# How a nanobody meets a helical face that mixes charge and grease: a variant-by-variant walkthrough

The target here is a branched-chain amino acid ABC transporter protein from Neisseria, possibly just one domain of it. The binder is a nanobody, a single antibody domain that reaches its target mainly through three loops, CDR1 to CDR3. Both the structures and the outcomes below are computed, not measured, so read every binding effect as a prediction.

Target sequence: MPNAYEEYQTALRQIDELMAYLRSHQSPACALAEEEDAVLIRLADWKTDLRPQHRAAMLEIGRYYQRYIESGGQS

Starting nanobody, the first current lead: EVQLVESGGGLVQPGGSLRLSCTTSTSLSSLYSVGWYRQAPGKQRELVASITRGGRTYYADSMKGRFTISRDNARNTVFLEMNNLTTEDTAVYYCNALDGDIDSPLEMYWGQGTQVTVSS

Predicted starting complex, target first:
């Protein structure tokens, strides 16, 4: 398994990419747009306050990254 | 369970101002964020502004600096000050809260809405 420091550094990079993507791409469906708004609010907090012990947050960031960045956001 | 009560809506002329209030049933400082959405007739509900318990604010680009969100923890109230209103700002305004923490899932809560009508 990656060590906690490596996971934390990955999460910090993923936050920046997610914020850039979501600010420029918003779903046309109301419920999805509302969820994306909540994710952006969380990402802004995580960018400043995420710490290595926040493992659940790092997993969630990874799931968002996979959903929005790795799957192309379109598929 | 979080209950949100909006107030301050009403009828206003173009160019006018209104201040909306949202009072929370739980301590405002325990909520992750509180903010405002609006829904005009025939349109999707859209984010207007949000403020976190740490004081970070978030505004939709379309507000163009006309709206200001603020919080008063002692009164468990979040305010939306709306200035230079136009007919395009006519909508039902909903208070929205996110409950949770930095390392936990968030739960989303909604108020019943308050009507804002901008008309001459």
């Amino acid at each position: 398994m990656p060590n906690a420091y490596e996971e934390y550094q990955t999460a910090l990079r993923q936050i920046d990419e997610l914020m850039a993507y979501l600010r420029s791409h918003q779903s046309p469906a109301c419920a999805l747009a509302e969820e994306e708004d909540a994710v952006l609010i969380r990402l802004a907090d995580w960018k400043t306050d995420l710490r290595p012990q926040h493992r659940a947050a790092m997993l969630e960031i990874g799931r968002y990254y996979q959903r929005y960045i790795e799957s192309g956001g379109q598929s | 369970e979080v209950q949100l009560v909006e107030s301050g809506g009403g009828l206003v002329q173009p160019g006018g101002s209104l201040r909306l209030s949202c009072t929370t049933s739980t301590s405002l400082s325990s909520l992750y964020s509180v903010g405002w959405y609006r829904q005009a007739p025939g349109k999707q509900r859209e984010l207007v502004a949000s403020i976190t318990r740490g004081g970070r604010t978030y505004y939709a680009d379309s507000m163009k600096g006309r709206f200001t969100i603020s919080r008063d923890n002692a009164r468990n109230t979040v305010f939306l000050e709306m200035n230079n209103l136009t007919t395009e700002d006519t909508a039902v305004y909903y208070c929205n809260a996110l409950d949770g923490d930095i390392d936990s899932p968030l739960e989303m809560y909604w108020g019943q809405g308050t009507q804002v009508t901008v008309s001459s």

Binder residues are numbered straight along this chain, not by an antibody scheme.

The chemical problem is a mixed surface. Target Arg42 and Asp45 put opposite charges close together, with Ile41, Ala38 and Trp46 offering nonpolar contact nearby. Glu34 and Asp37 make another part of the site acidic, while Ala56 and Ala57 add small nonpolar surface. A binder has to cover the greasy parts without stranding a charge or a polar group that has lost its water.

In the starting model, binder Tyr32 in CDR1 and Arg56 in CDR2 both engage target Asp45. CDR3 supplies Ile102, which lies against target Trp46, and several backbone hydrogen bonds to target Arg42. The framework helps too: binder Arg45 forms a salt bridge with target Glu34, and binder Tyr37 hydrogen-bonds to target Asp37.

## 1. Tyr32 to Glu, Leu106 to Asp

The predicted affinity of the Tyr32 to Glu, Leu106 to Asp variant, set against the current lead, comes out far behind, so the lead stays. In the lead, Tyr32 in CDR1 contacts target Arg42 and Asp45 and hydrogen-bonds to Asp45, while Leu106 in CDR3 rests against Arg42. The variant has no reliable modelled placement, so its new contacts are unknown. One likely problem is that Glu32 brings a negative charge towards the negative Asp45. The separate effect of Asp106 can't be told.

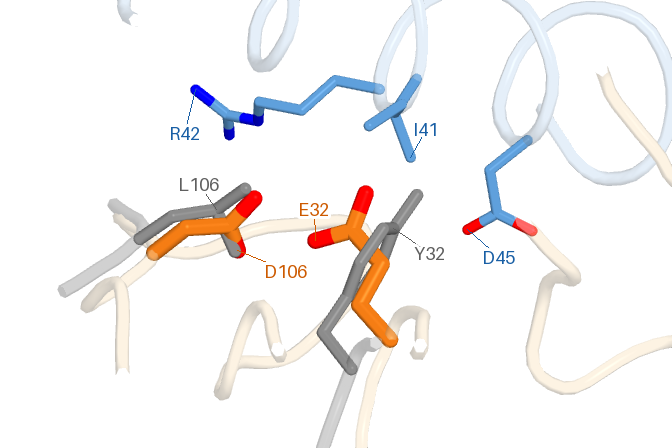
Close-up of Tyr32 to Glu and Leu106 to Asp near target Ile41, Arg42 and Asp45, with the old side chains gray, the new ones orange and the target's residues blue. Here and below, any dashes link polar atoms that lie close in one sampled model; the description keeps to bonds found in a majority of the models.

## 2. Tyr32 to Lys, Thr52 to Val, Ile102 to Glu

When Tyr32 to Lys, Thr52 to Val and Ile102 to Glu are applied together, predicted contact with the target should weaken greatly; the current lead is kept. Tyr32 again gives up its place beside target Arg42 and Asp45. Thr52 in CDR2 only grazes Ile41 and Asp45 to begin with. Ile102 in CDR3 lies against target Trp46, Asp49 and His54, and its backbone hydrogen-bonds to Arg42 and Trp46. A plausible reason for the loss is that Glu102 puts a charge where a nonpolar side chain was meeting Trp46, and close to the acidic Asp49. The variant can't be placed with confidence, and the three mutations can't be separated.

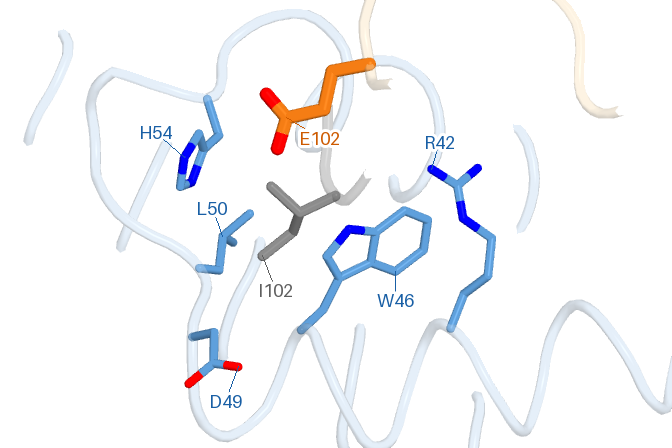
Close-up of Ile102 to Glu, laid onto the earlier design's pose, with target Arg42, Trp46, Asp49, Leu50 and His54.

## 3. Tyr32 to Trp, Tyr58 to Ser, Ile102 to Arg

With Tyr32 to Trp, Tyr58 to Ser and Ile102 to Arg, the binder is predicted to hold the target less tightly, and the lead doesn't change. Trp32 keeps an aromatic ring in CDR1 but is larger than Tyr and lacks its hydroxyl. Tyr58 in CDR2 makes only a light touch on target Leu40, so Ser58 has little direct contact to lose. At position 102, Arg replaces the nonpolar side chain that met Trp46, and the mismatch may contribute. With no dependable model of the new interface, that stays a guess.

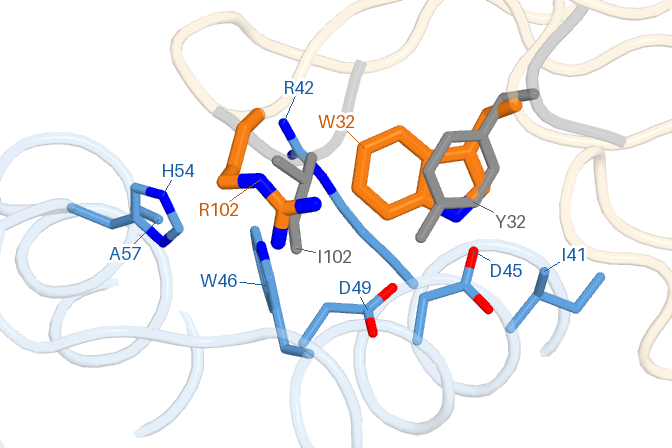
Close-up of Tyr32 to Trp and Ile102 to Arg, with target residues including Arg42, Asp45, Trp46 and Asp49.

## 4. Arg56 to His, Leu98 to Phe

So here's the deal with the Arg56 to His, Leu98 to Phe variant: it is predicted to bind the target worse, and the current lead carries on. Arg56 in CDR2 has a salt bridge with target Asp45, a hydrogen bond to Thr48 and contact with Ala44. His is shorter and often uncharged, so it may not replace that salt bridge. Leu98 in CDR3 sits against the small Ala38, and Phe98 is bulkier there. The model doesn't settle where either new side chain goes, so the blame can't be divided.

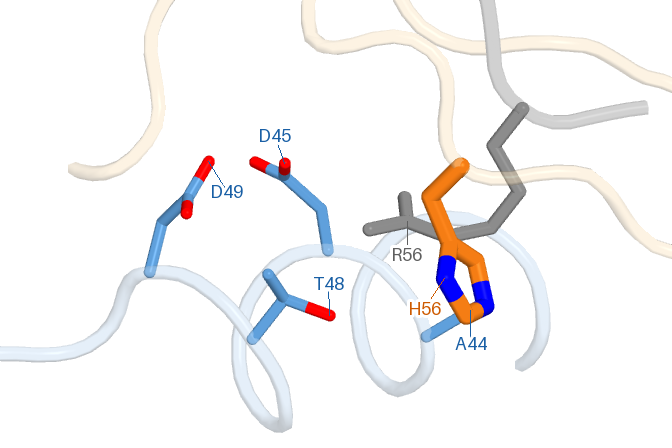
Close-up of Arg56 to His, with target Ala44, Asp45, Thr48 and Asp49.

## 5. Ser33 to Asp, Arg56 to Gly, Ser104 to Arg

For binding to the target, the combination of Ser33 to Asp, Arg56 to Gly and Ser104 to Arg is predicted to be strongly detrimental, so the lead stands. Ser33 in CDR1 has only a slight contact with target Ile41. Ser104 in CDR3 uses its backbone to hydrogen-bond to Arg42. The clearest loss is at position 56: Gly has no side chain to reach Asp45 or Thr48, which probably hurts. Asp33 and Arg104 also add charges, but the new interface isn't resolved well enough to judge them.

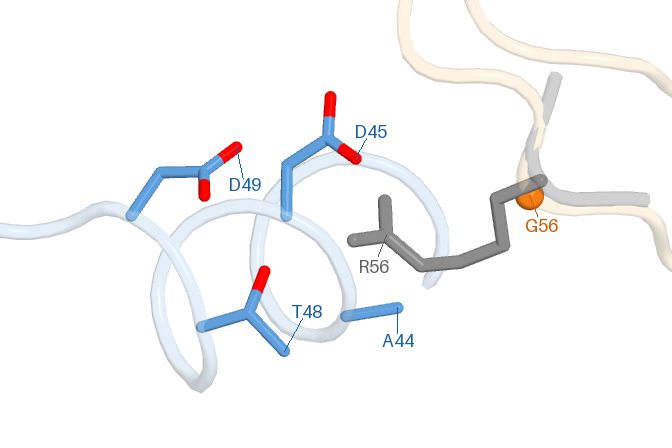
Close-up of Arg56 to Gly, laid onto the earlier design's pose, with target Ala44, Asp45, Thr48 and Asp49.

## 6. Arg56 to Asn, Leu106 to Ile

From what the model says, Arg56 to Asn with Leu106 to Ile likely enhances binding, and this variant becomes the current lead. Asn56 gives up the salt bridge with target Asp45 but hydrogen-bonds to both Asp45 and Asp49 and touches Thr48. Ile106 keeps the contact with Arg42 and adds Ala38. Nearby, binder Thr52 now hydrogen-bonds to Asp45, and Leu47 reaches Ile41. Ile102 loses its contacts with Asp49 and His54, so the gain isn't free. The small, polar Asn may suit this spot by pairing with two acidic residues without carrying a charge, though Ile106 could share the credit.

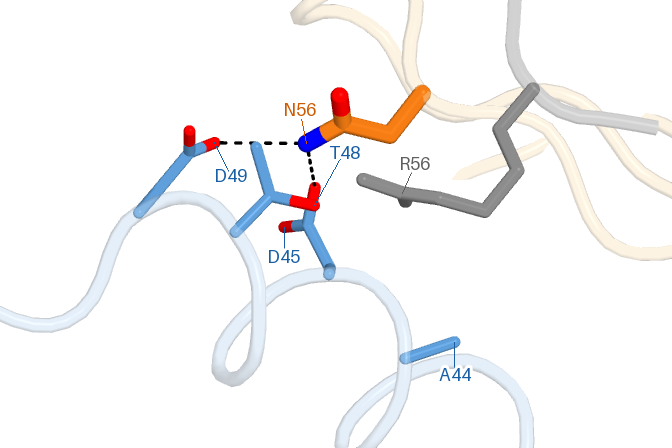
Close-up of Arg56 to Asn, with target Ala44, Asp45, Thr48 and Asp49.

## 7. Ser33 to Arg, Thr52 to Val, Ile102 to Ser

The predicted affinity of the Ser33 to Arg, Thr52 to Val, Ile102 to Ser variant comes out far behind the current lead, which is retained. In that lead, Thr52 hydrogen-bonds to target Asp45, and Val can't do so through its side chain. Ile102 covers Trp46, Ala56 and Ala57, and the small, polar Ser102 would offer much less nonpolar surface. Either loss could matter, as could the new charge at position 33. The variant's own contacts aren't reliably modelled.

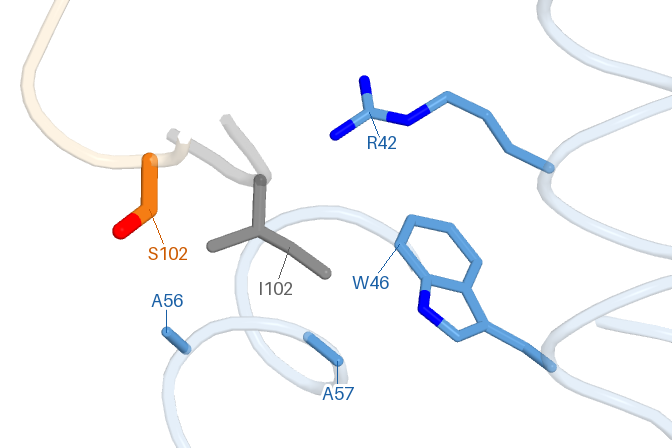
Close-up of Ile102 to Ser, laid onto the earlier design's pose, with target Arg42, Trp46, Ala56 and Ala57.

## 8. Asp101 to Gly, Ser104 to Asp

When Asp101 to Gly and Ser104 to Asp are applied, predicted contact with the target should weaken, and the lead remains in place. Asp101's backbone hydrogen bond to target Arg42 disappears, leaving Gly101 with a marginal touch. Asp104 gains a backbone hydrogen bond to the same Arg42. Ile102 regains Asp49 and His54 but loses Ala57 and its own backbone bond to Arg42, and Ile106 loses Ala38. Contacts are traded rather than simply lost, so they don't clearly explain the result.

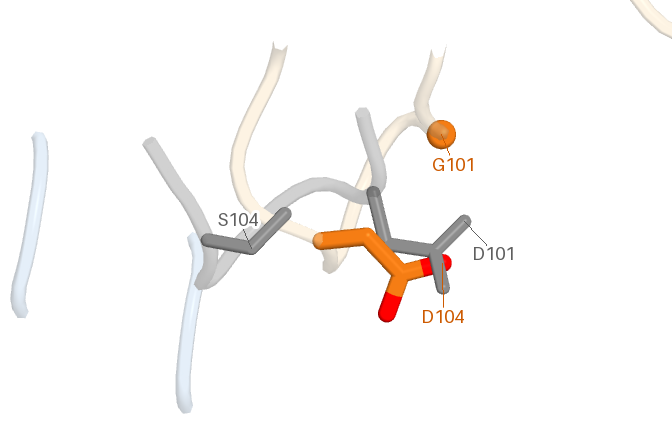
Close-up of Asp101 to Gly and Ser104 to Asp, the old binder laid onto the new pose, with no target residue close enough to be drawn.

## 9. Thr52 to Lys, Asn56 to His

With Thr52 to Lys and Asn56 to His, the binder is predicted to hold the target far less tightly, and the lead is unchanged. Thr52 and Asn56 both hydrogen-bond to target Asp45, and Asn56 also reaches Asp49. Lys52 is positive and might be expected to like this acidic pair, but opposite charge alone evidently doesn't rescue the variant. Replacing two small polar side chains with larger ones may disturb a close fit. No trustworthy placement is available to check that.

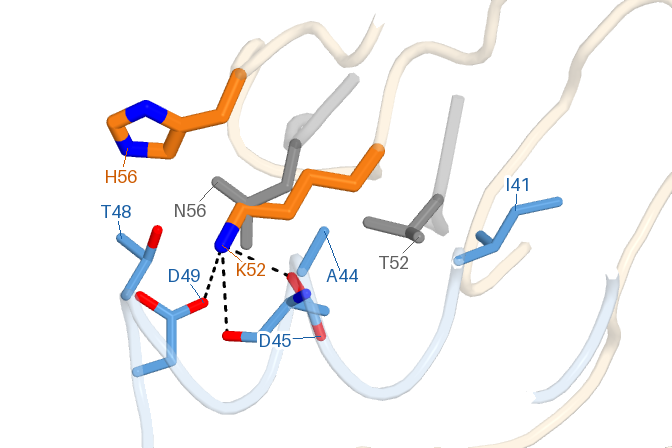
Close-up of Thr52 to Lys and Asn56 to His, with target residues including Asp45, Thr48 and Asp49.

## 10. Leu98 to Thr, Ser104 to Tyr

So here's the deal with the Leu98 to Thr, Ser104 to Tyr variant: it is predicted to bind the target better, and it takes over as the current lead. Leu98 was touching target Ala38 and Ile41, and Thr98 keeps only a faint contact with Ala38. Ser104 had no lasting contact, whereas Tyr104 hydrogen-bonds to Glu35 and Arg67, lies against both and Tyr64, and makes a backbone hydrogen bond to Glu60. That new contact is the likely source of the gain, although the two mutations aren't tested apart. One awkward detail is that binder Asp103 now sits near Glu60, another negative charge.

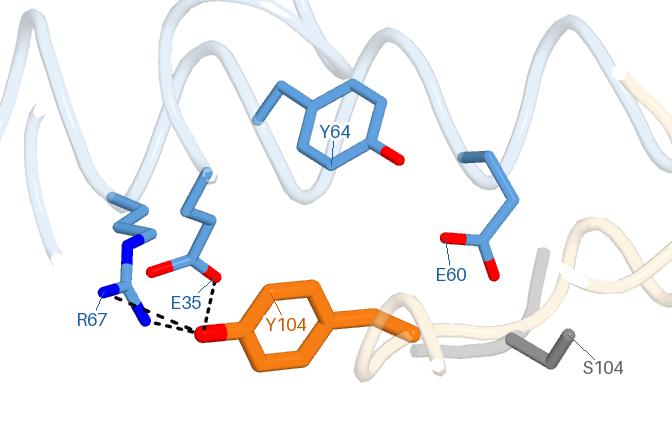
Close-up of Ser104 to Tyr, the old binder laid onto the new pose, with target Glu35, Glu60, Tyr64 and Arg67.

## 11. Thr98 to Asp, Ile102 to Leu, Asp103 to Asn

For binding to the target, Thr98 to Asp, Ile102 to Leu and Asp103 to Asn are together predicted to be detrimental, so the lead holds. Asp98 does gain a salt bridge with target Arg42, and Asn103 removes the like charge near Glu60. Against that, Leu102 keeps Ala56 and Glu60 but loses Trp46, Ala57 and the backbone bond to Arg42. Tyr104 also loses its backbone bond to Glu60. The lost coverage at position 102 may outweigh the improved charge pairing.

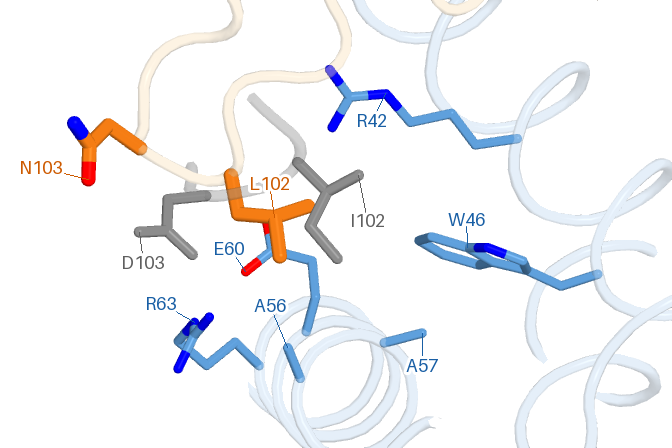
Close-up of Ile102 to Leu and Asp103 to Asn, with target residues including Trp46, Ala56, Ala57 and Glu60.

## 12. Tyr58 to Asn, Asp103 to Leu

From what the model says, Tyr58 to Asn with Asp103 to Leu likely diminishes binding by a large margin, and the current lead survives. Tyr58 lies against target Ile41 in this lead. Asn is smaller and more polar, so it probably covers that nonpolar side chain poorly. Leu103 removes the negative charge near Glu60, yet the variant still falls well short. Its interface can't be modelled with confidence, so the two effects stay entangled.

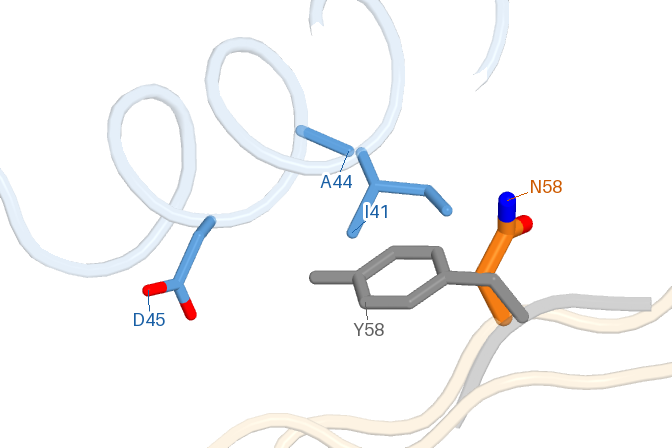
Close-up of Tyr58 to Asn, with target Ile41, Ala44 and Asp45.

## 13. Tyr32 to Phe, Asp101 to Asn, Tyr104 to Gly

The predicted affinity of the Tyr32 to Phe, Asp101 to Asn, Tyr104 to Gly variant comes out ahead, and it becomes the current lead. Phe32 gives up the hydrogen bond to target Asp45 but still covers Arg42 and Asp45, and adds Trp46. Asn101 keeps the backbone bond to Arg42. Gly104 abandons nearly everything Tyr104 had, retaining a trace of contact with Glu60, while Asn56 regains Thr48. Nonpolar contact between Phe32 and Trp46 may help, but the contacts don't explain why losing Tyr104 is tolerated.

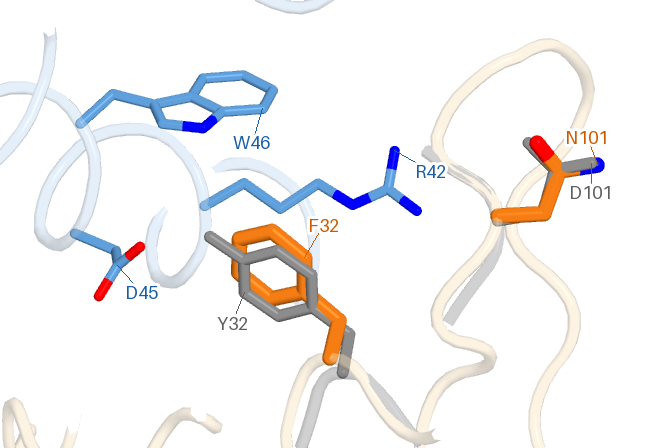
Close-up of Tyr32 to Phe and Asp101 to Asn, with target Arg42, Asp45 and Trp46.

## 14. Tyr58 to Asn, Thr98 to Ser, Ile106 to Ser

When Tyr58 to Asn, Thr98 to Ser and Ile106 to Ser are applied, predicted contact with the target should weaken greatly, leaving the lead as it was. Asn58 loses target Ile41 and only brushes Arg23. Ser106 keeps Arg42 but drops Ala38 and Val39. Ser98 gains a hydrogen bond to Asp45, and Ile102 picks up contacts with Asp45 and Asp49. The binder also shifts on the target, and Phe32 loses Arg42 and Trp46. Trading nonpolar side chains for small polar ones probably costs more coverage than the new hydrogen bond repays.

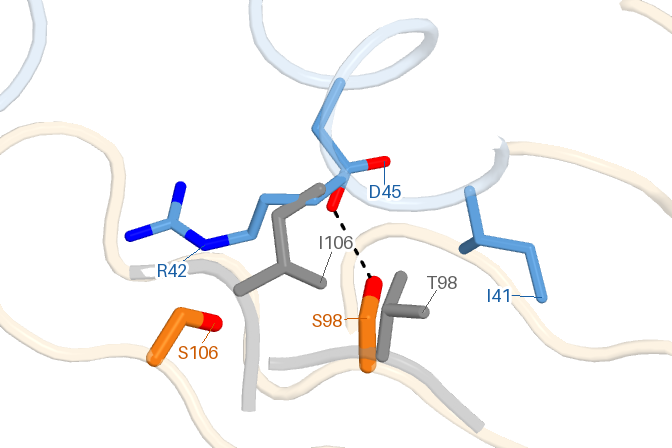
Close-up of Thr98 to Ser and Ile106 to Ser, the old binder laid onto the new pose, with target Ile41, Arg42 and Asp45.

## 15. Phe32 to Ser, Asn101 to Tyr, Asp103 to Val

With Phe32 to Ser, Asn101 to Tyr and Asp103 to Val, the binder is predicted to hold the target far less tightly, and the lead keeps its place. Ser32 merely grazes target Arg42, where Phe32 also covered Asp45 and Trp46. Tyr101 has no stable contact, though binder Asp99 takes up a backbone bond to Arg42. Val103 removes the like charge near Glu60 but makes only slight contact there. Losing the aromatic ring at position 32 is a likely contributor.

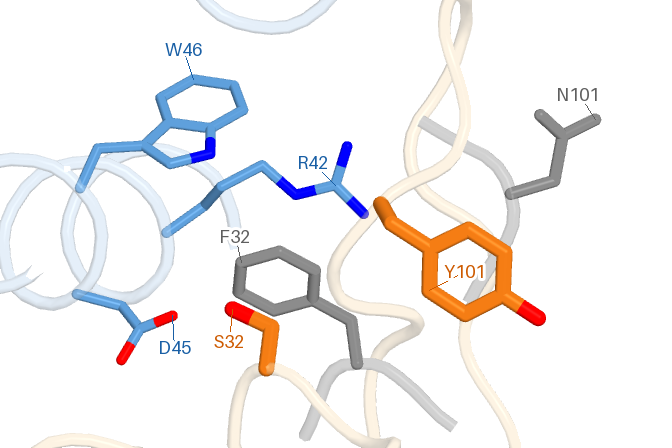
Close-up of Phe32 to Ser and Asn101 to Tyr, with target Arg42, Asp45 and Trp46.

## 16. Ser33 to Val, Tyr58 to Phe, Met108 to Val

So here's the deal with the Ser33 to Val, Tyr58 to Phe, Met108 to Val variant: it is predicted to bind the target much worse, and the current lead is not replaced. Val33 gains target Leu40 and Ala44, and Phe58 still lies against Ile41. Val108, however, touches Lys47 instead of Glu34, the residue Met108 contacted. The whole binder sits differently on the target, so these local contacts don't give a clear reason for the drop.

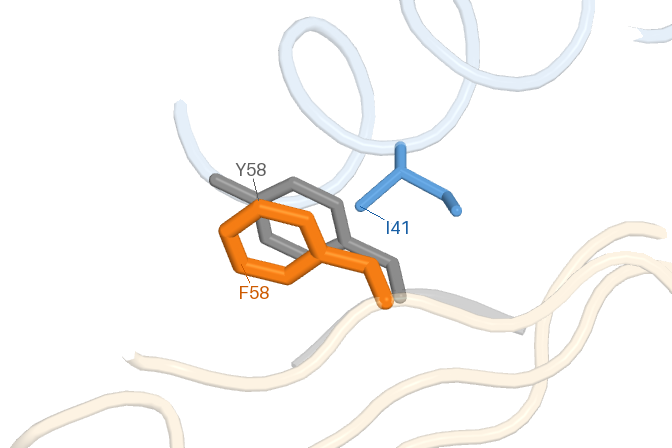
Close-up of Tyr58 to Phe, the old binder laid onto the new pose, with target Ile41.

## The overall best

The best design is the lead set by variant 13. It differs from the start by Tyr32 to Phe, Arg56 to Asn, Leu98 to Thr, Asp101 to Asn, Ser104 to Gly and Leu106 to Ile, and is predicted to bind far better than the start.

Final sequence: EVQLVESGGGLVQPGGSLRLSCTTSTSLSSLFSVGWYRQAPGKQRELVASITRGGNTYYADSMKGRFTISRDNARNTVFLEMNNLTTEDTAVYYCNATDGNIDGPIEMYWGQGTQVTVSS

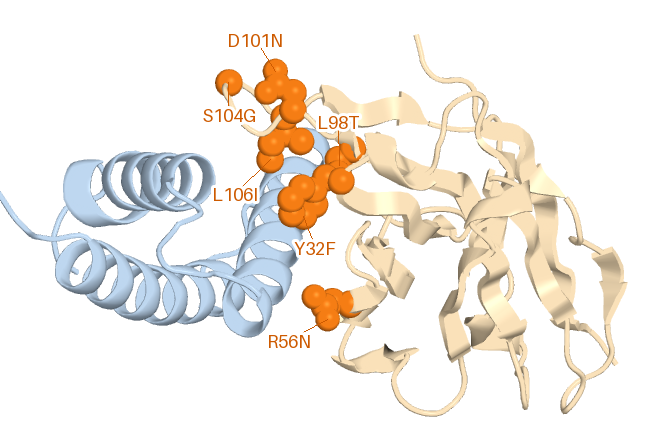
The whole final complex, with the target pale blue, the binder pale orange and the side chains that differ from the start shown as orange spheres.

## What this target wants from a binder

The predictions favor an aromatic side chain at binder position 32, over target Arg42, Asp45 and Trp46. Phe appears in the best design, while the variants with Glu, Lys or Ser there fall far behind. Trp also sits in a losing combination, so being aromatic may not be enough.

At position 56, they favor small, polar Asn, which reaches target Asp45 and Asp49. His and Gly appear only in losing variants. Thr52 is worth keeping beside it for its hydrogen bond to Asp45.

At position 102, keep Ile against Trp46, Ala56 and Ala57. Glu, Arg, Ser and Leu all come with losses, though never tested alone. Ile106 and Tyr58 likewise supply nonpolar contact, around Ala38 and Ile41, and the polar replacements tried there do poorly.

Position 104 is less clear: Tyr and then Gly each arrive in an improved lead, while Arg and Asp do not. Asp103 looks uncomfortable near Glu60, yet none of the variants replacing it improves the prediction.

The broad caution is about new charge. Every variant that introduces a charged side chain is predicted to lose ground, even when Asp98 gains a salt bridge. Framework contacts such as Arg45 with Glu34 persist in the best model, but they are never mutated here, so their importance remains untested.